# A nanobody against the helical face of an HTH cro/C1-type protein

A methionine, together with an alanine and a histidine, forms a small, largely nonpolar patch amid the charged side chains of this site. The target is an HTH cro/C1-type domain-containing protein from Cytophagales, and the binder is a nanobody. None of these binders has been made or assayed, so all structures and outcomes are computed.

Target sequence: MPNHKNKDTEVTTPEAEKHILRQLSEPVSRVFIAMRKEKGYTSYESFAFDVDFPRAQYWRVETGRHNLTLRTLARLLAIHDVPVVQFLRHVIAEHEAMYPPSKMAGRPSKE

Starting nanobody: QVQLVESGGGLVQPGRSLRLSCAASGYTLRFDAVAWYRQAPGKQRELVASITFAGTINYADSVKGRFTISRDNGKNTVYLQMNSLKPEDTAVYYCNVPFKDYWGQGTQVTVSS

A model of the two together, with the target as the first chain:
Amino acid sequence: MPNHKNKDTEVTTPEAEKHILRQLSEPVSRVFIAMRKEKGYTSYESFAFDVDFPRAQYWRVETGRHNLTLRTLARLLAIHDVPVVQFLRHVIAEHEAMYPPSKMAGRPSKE
Amino acid sequence: QVQLVESGGGLVQPGRSLRLSCAASGYTLRFDAVAWYRQAPGKQRELVASITFAGTINYADSVKGRFTISRDNGKNTVYLQMNSLKPEDTAVYYCNVPFKDYWGQGTQVTVSS
């Protein structure tokens, strides 16, 4: 059965893809937690309730355990009233802090 | 007009402490990453500490355990608490908003007996 693939879900997530997904999702989750706290919510449950967002889905957003769709991202950014570019800057900064260059928290790459 | 102003530098003896401040006008520091850099004479500018919007902090190995970066949202100010100062900490210290390439004028810290 050379063309038979019985494990569709596992074939679609190779080792490199899982690593990249984690690098994308973890900084995004941290930024959403910070934006929630900026609105004065100490609990993800109270935030999700007040903005009429499914609690379990929002928990997955904040814990990095969900493949966030662009539609869900747009909905959350609209709720926070955050421009897309500003959100992306937050994610970039968070990513760089979590995954610094191979040398120490090194000097800026300007000349 | 955006302006970053560092303050709190000075001449201190080894083992003493200083607290640097970076106050912004024309820009809200709370919504961006902020970093402290230092430059000693004849050396390249180096990252000392940084803090992100989400509160993730990094330190250069040479200052870990001695320096603390913090943010006061109500005062639009970022601080660098520098404890157990050593002569090798002598430098001009700058605050910076990396994505905007905003820099302060710097404040001199000199650690000498």

Numbering is sequential along each chain and follows no antibody scheme. At the start, binder F53 in CDR2 covers the patch of target A34, M35 and H90. CDR1 meets target E38, and CDR3 lies against target R89, I92 and A93. This design is the first running best, and each candidate is built from and compared with the running best of the moment.

## CDR2 and the aromatic side chains

Candidate 1 makes two CDR2 edits, T to K at position 52 and F to Q at position 53, and predicted affinity is much lower. Binder T52 normally touches target A93 and hydrogen-bonds to target E94. The edited nanobody cannot be placed reliably, so crowding by lysine and loss of the nonpolar ring are only possible causes.

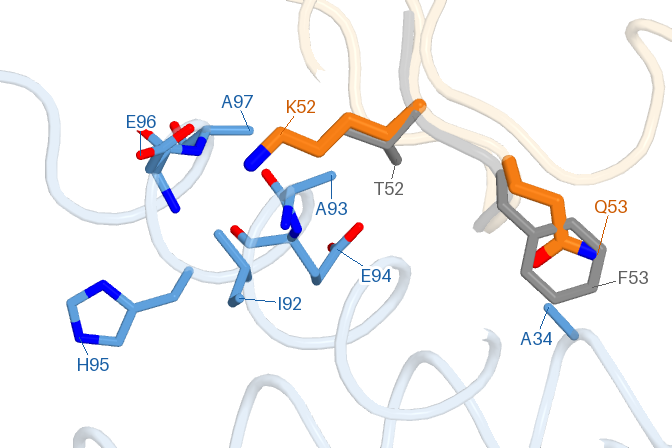
Edits at binder positions 52 and 53, laid onto the earlier pose, with old side chains gray, new ones orange and target residues, including A34, A93 and E94, blue. Dashes in these pictures mark polar contacts in a single prediction; some don't hold up in repeat predictions, and the text doesn't count them.

Candidate 2 combines F to Y at position 31, F to L at position 53 and F to M at position 99, for a large predicted loss. The original rings, one per CDR, meet target E38, the M35 patch and the surface around target I92, respectively. The replacements are chemically mild, yet no dependable binding mode emerges, and no single edit can be blamed.

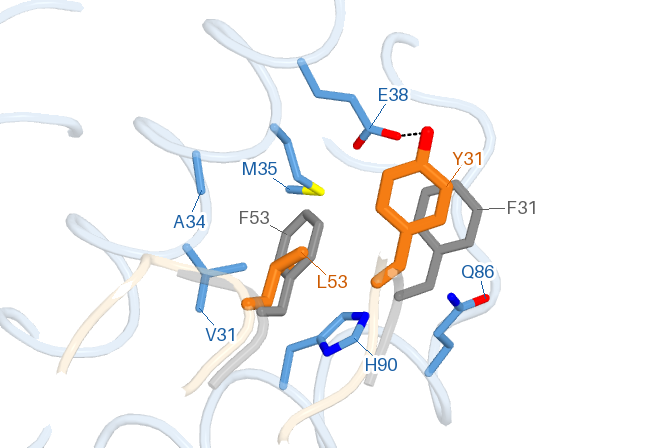
Edits at binder positions 31 and 53, with target A34, M35, E38 and H90.

## CDR3 and CDR1 around target E96 and R89

Candidate 3 edits CDR3: P to R at position 98, F to H at position 99 and K to R at position 100. The set is predicted to be advantageous and becomes the running best. Where proline makes no lasting contact, binder R98 forms a salt bridge with target E96. Binder H99 hydrogen-bonds to the same glutamate while staying against target I92 and A93, and binder R100 leans on target R89 despite their like charges. Giving the acidic side chain two partners plausibly explains the gain.

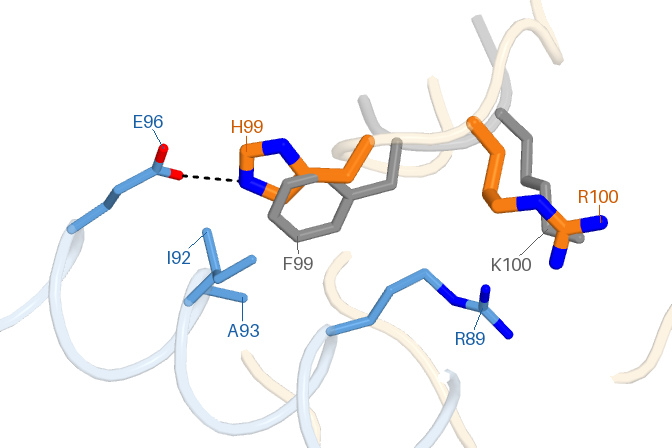
Edits at binder positions 99 and 100, with target R89, I92, A93 and E96.

In candidate 4, D to S at position 32, T to L at position 52 and H to Q at position 99 lower predicted affinity sharply. In the running best, all three make polar bonds: binder D32 to target Q86 and R89, binder T52 to target E94, and binder H99 to target E96. Disturbing them together may be too much, but the new arrangement is too uncertain to tell.

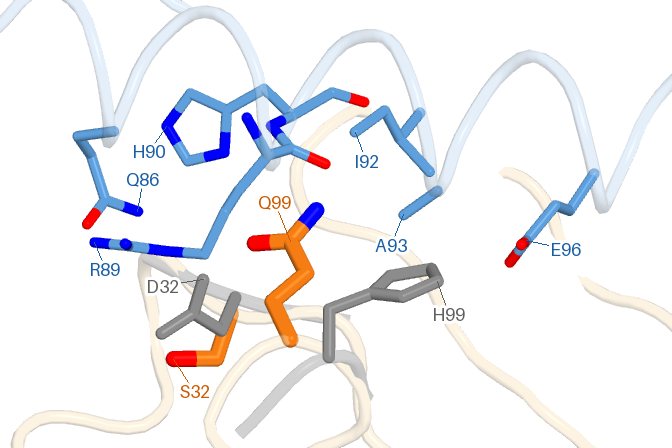
Edits at binder positions 32 and 99, laid onto the earlier pose near target Q86, R89 and E96.

Candidate 5, F to L at position 31 with R to K at position 98, brings a predicted gain, and both edits carry forward. Binder L31 gives up the ring's contact with target E38 but keeps the backbone hydrogen bonds to target Q86 and H90. Binder K98 preserves the salt bridge to target E96. With no new contact, the improvement is unexplained.

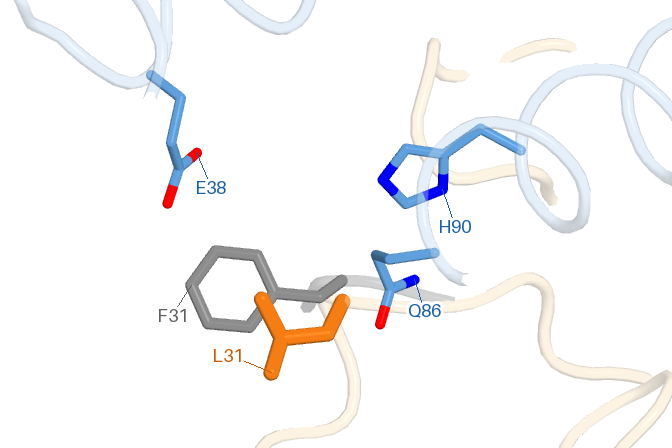
F to L at position 31 of the binder, with target E38, Q86 and H90.

## The M35 patch and its CDR1 border

Candidate 6 pairs D to A at position 32 with F to D at position 53 and is predicted to be severely damaging. Alanine cannot keep the salt bridge to target R89, and a carboxylate probably suits the M35 patch poorly. There is no trustworthy model of the complex to confirm either effect.

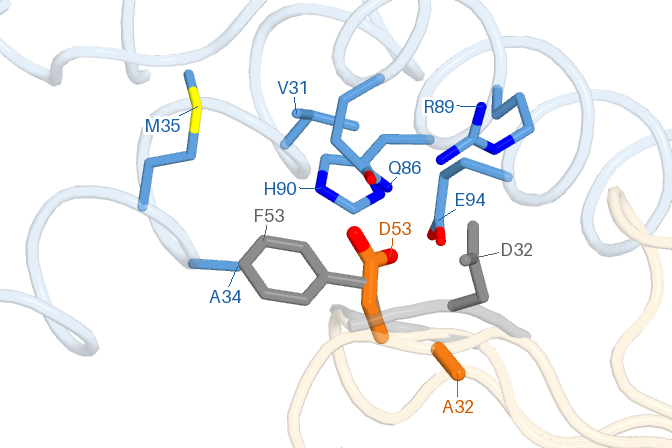
Edits at binder positions 32 and 53, laid onto the earlier pose near target M35, R89 and H90.

Candidate 7 carries T to S at position 52 and F to G at position 53, and predicted affinity is lower. Serine keeps the hydrogen bond to target E94 but leaves A93, while glycine only grazes target A34. The nanobody shifts, losing its salt bridge to target R89 and the packing of binder N58 against target A97. Binder L31 moves onto the vacated patch, which may cushion the loss.

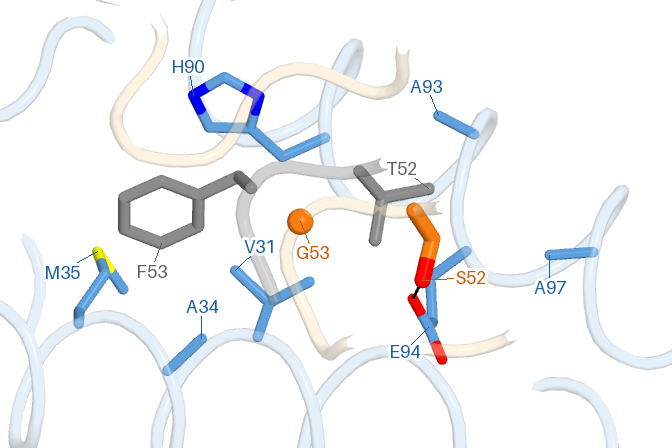
Edits at binder positions 52 and 53, with target A34, M35, H90 and E94.

For candidate 8, L to H at position 31 and D to H at position 32, the predicted loss is large. The backbone hydrogen bonds to target Q86 and H90 fade to marginal contact, and the salt bridge to target R89 disappears. Binder H99 trades target R89 for A93. Side-chain edits can apparently unseat even backbone contacts.

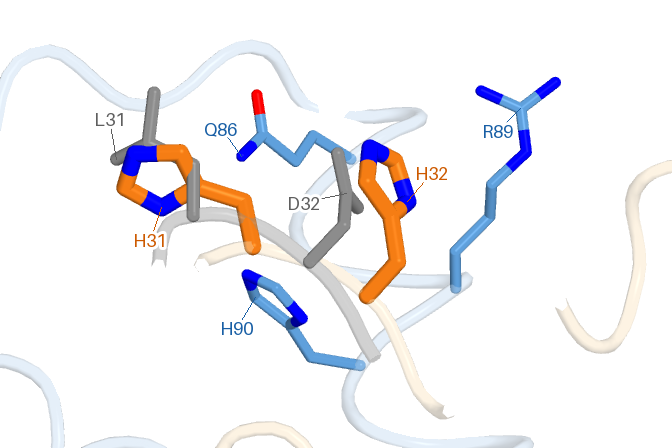
Histidine edits at binder positions 31 and 32, with target Q86, R89 and H90.

Candidate 9, L to N at position 31 and T to V at position 52, is predicted to be damaging. Binder N31 loses the backbone bonds and only brushes target E38. Valine, shaped like threonine, fits against target A93, E94 and A97 but has no hydroxyl to offer the glutamate. Binder F53 gains target V31, while contacts with target R89 and a hydrogen bond to target R30 are lost. Extra packing seems a poor exchange for these polar bonds.

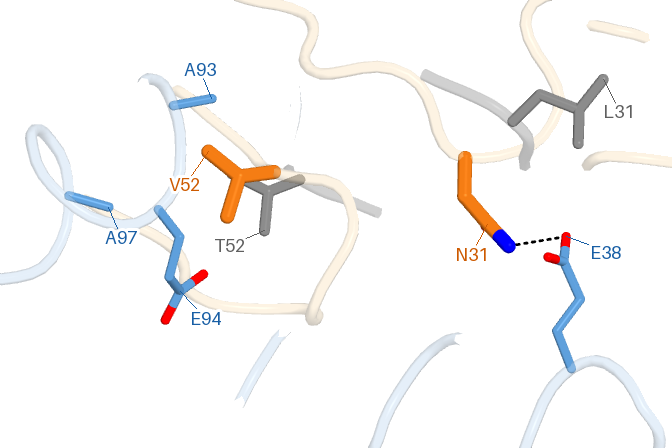
Edits at binder positions 31 and 52, with target E38, A93, E94 and A97.

Candidate 10 makes three edits, L to F at position 31, D to S at position 32 and N to K at position 58, and predicted affinity falls steeply. The ring regains target E38, but its backbone bonds only to target Q86. Serine loses the salt bridge to target R89, and lysine touches target A97 without asparagine's hydrogen bond to that backbone. The individual costs cannot be separated.

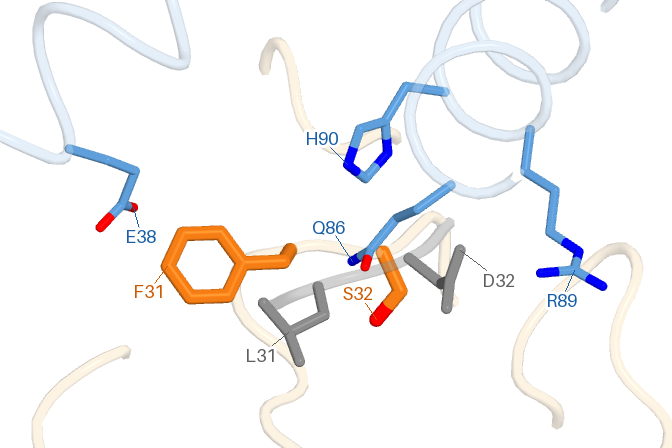
Edits at binder positions 31 and 32, with target E38, Q86, R89 and H90.

## The flanks at target E38 and A97

Candidate 11, R to L at position 30 and N to D at position 58, gives a predicted loss. Binder R30 forms a salt bridge with target E38 and binder N58 bonds to target A97, whereas neither replacement holds a steady contact. The salt bridge from binder D32 also goes. Both edits make the binder more negative, which may be unfavorable opposite several glutamates.

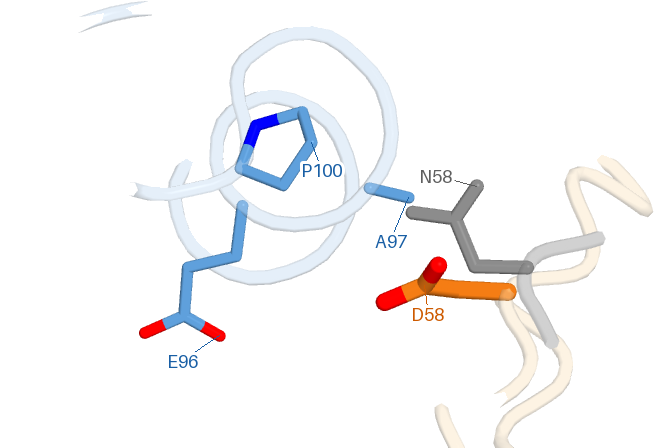
N to D at position 58 of the binder, with target E96, A97 and P100.

With T to Y at position 56 and N to W at position 58, candidate 12 has far lower predicted affinity. Tyrosine rests against target R30 and A97 but lacks threonine's hydrogen bonds to target R30 and E94. Tryptophan leaves target A97 and scarcely reaches P100. A new backbone bond from binder A54 to target E94 apparently cannot compensate.

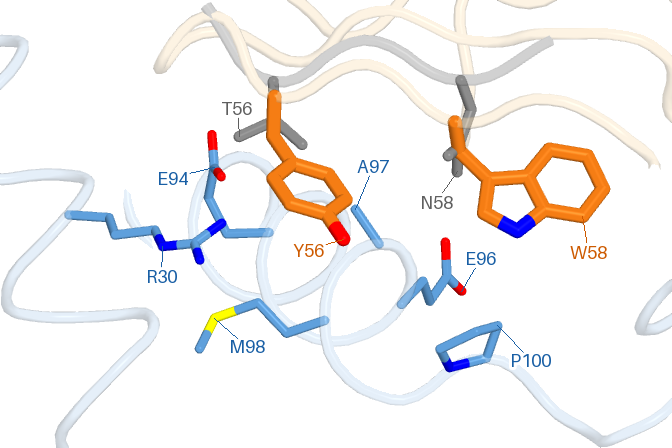
Edits at binder positions 56 and 58, with target R30, E94, A97 and P100.

## Along the target from R89 to P100

Candidate 13 joins T to F at position 52, T to K at position 56 and H to V at position 99, with a heavy predicted loss. The original side chains hydrogen-bond to target E94, R30 and E96. Removing that network is a likely cause, though the modelled complex is too uncertain to show new contacts.

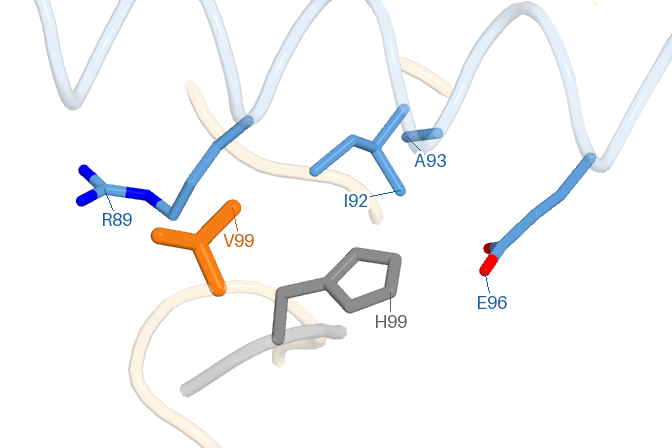
H to V at position 99 of the binder, laid onto the earlier pose near target R89, I92 and E96.

In candidate 14, A to G at position 33 and R to N at position 100 lower predicted affinity. Glycine loses a faint contact with target A93. Asparagine removes the like-charge pairing with target R89, but also the packing against it. The nanobody shifts, and binder D32, T52 and N58 each lose a contact, so relieving an apparent repulsion need not help.

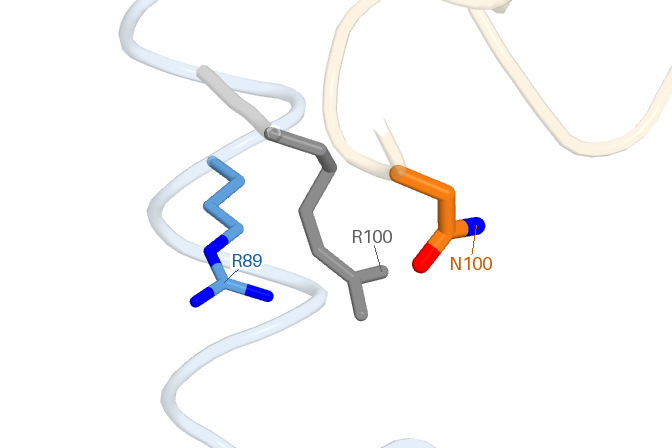
R to N at position 100 of the binder, with target R89.

Candidate 15 has T to Y at position 52, N to V at position 58 and R to W at position 100, together predicted to be highly damaging. The old residues engage target A93, E94, A97 and R89, and no credible placement is found for the new ones. A ring may be too bulky at position 52, but that edit is not isolated.

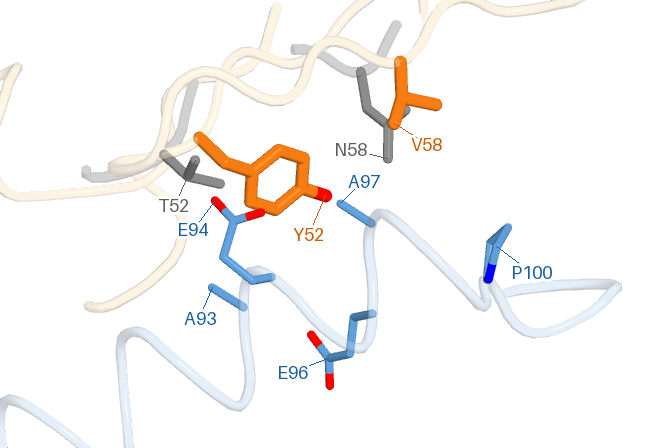
Edits at binder positions 52 and 58, with target A93, E94, A97 and P100.

Candidate 16, T to S at position 52 and F to N at position 53, shows a large predicted loss. Its orientation on the target is unresolved. Because it differs from candidate 7 only at position 53, a polar amide facing the M35 patch appears more costly than no side chain at all.

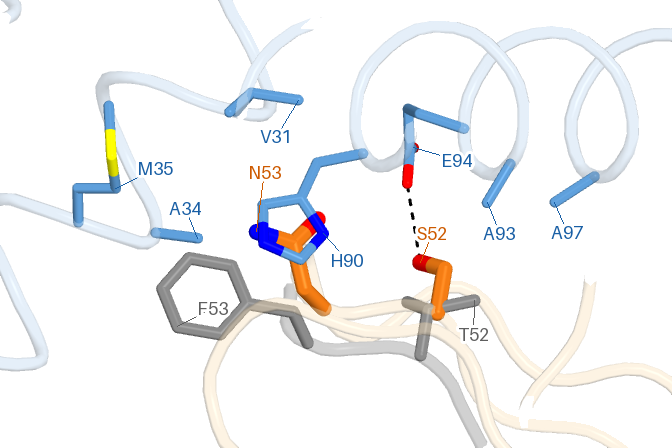
Edits at binder positions 52 and 53, with target A34, M35, H90 and E94.

Candidate 17 combines D to G at position 32 with N to Y at position 58, and predicted affinity is higher, so both are kept. Tyrosine exchanges the hydrogen bond to the backbone of target A97 for packing across A97 and P100, and proline is often a good partner for an aromatic ring. Glycine gives up the salt bridge to target R89, which is therefore dispensable here. Binder L31 gains target E38 but loses its bond to target H90, and binder H99 gains target A93. Either edit could drive the improvement.

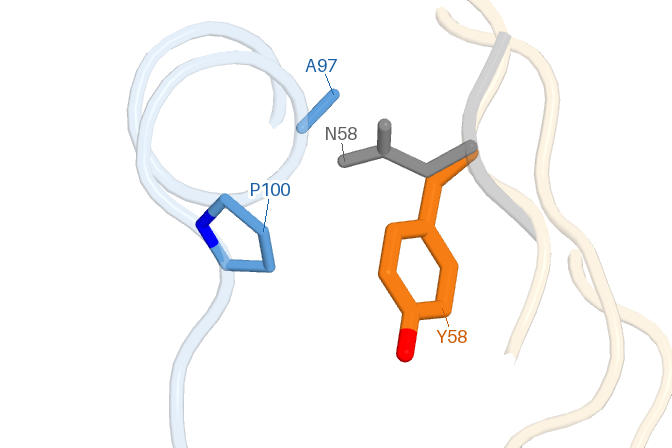
N to Y at position 58, with the old binder laid onto the new pose beside target A97 and P100.

## The whole interface

Candidate 17 is the overall best, with a confidently modelled interface and much higher predicted affinity than the start. It carries L31, G32, Y58, K98, H99 and R100.

Final nanobody: QVQLVESGGGLVQPGRSLRLSCAASGYTLRLGAVAWYRQAPGKQRELVASITFAGTIYYADSVKGRFTISRDNGKNTVYLQMNSLKPEDTAVYYCNVKHRDYWGQGTQVTVSS

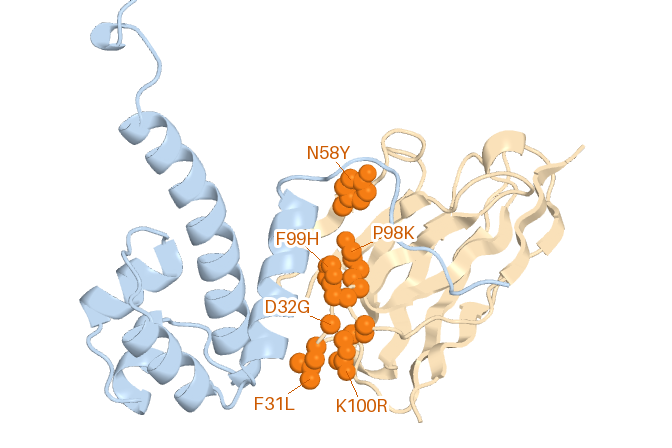
The final complex, target pale blue and binder pale orange, with side chains that differ from the start as orange spheres.

The predictions favor a phenylalanine at binder position 53 over target A34, M35 and H90, supported by small hydroxyl-bearing threonines at 52 and 56 that bond to target E94 and R30. They favor a positive residue at binder 98 and a hydrogen-bonding one at 99 facing target E96, along with arginines at binder 30 and 100 against target E38 and R89, respectively. At the edges, binder L31 bonds through its backbone to target Q86, and binder Y58, in a design that also has G32, covers target A97 and P100. Binder framework residues R45, Y94 and W103 meet the target loop from G106 to P108.

The predictions disfavor polar or charged residues on the M35 patch, bulky residues in place of the two CDR2 threonines, and combinations that strip several hydrogen bonds at once. Since every candidate carries multiple edits, these preferences for single positions remain inferences.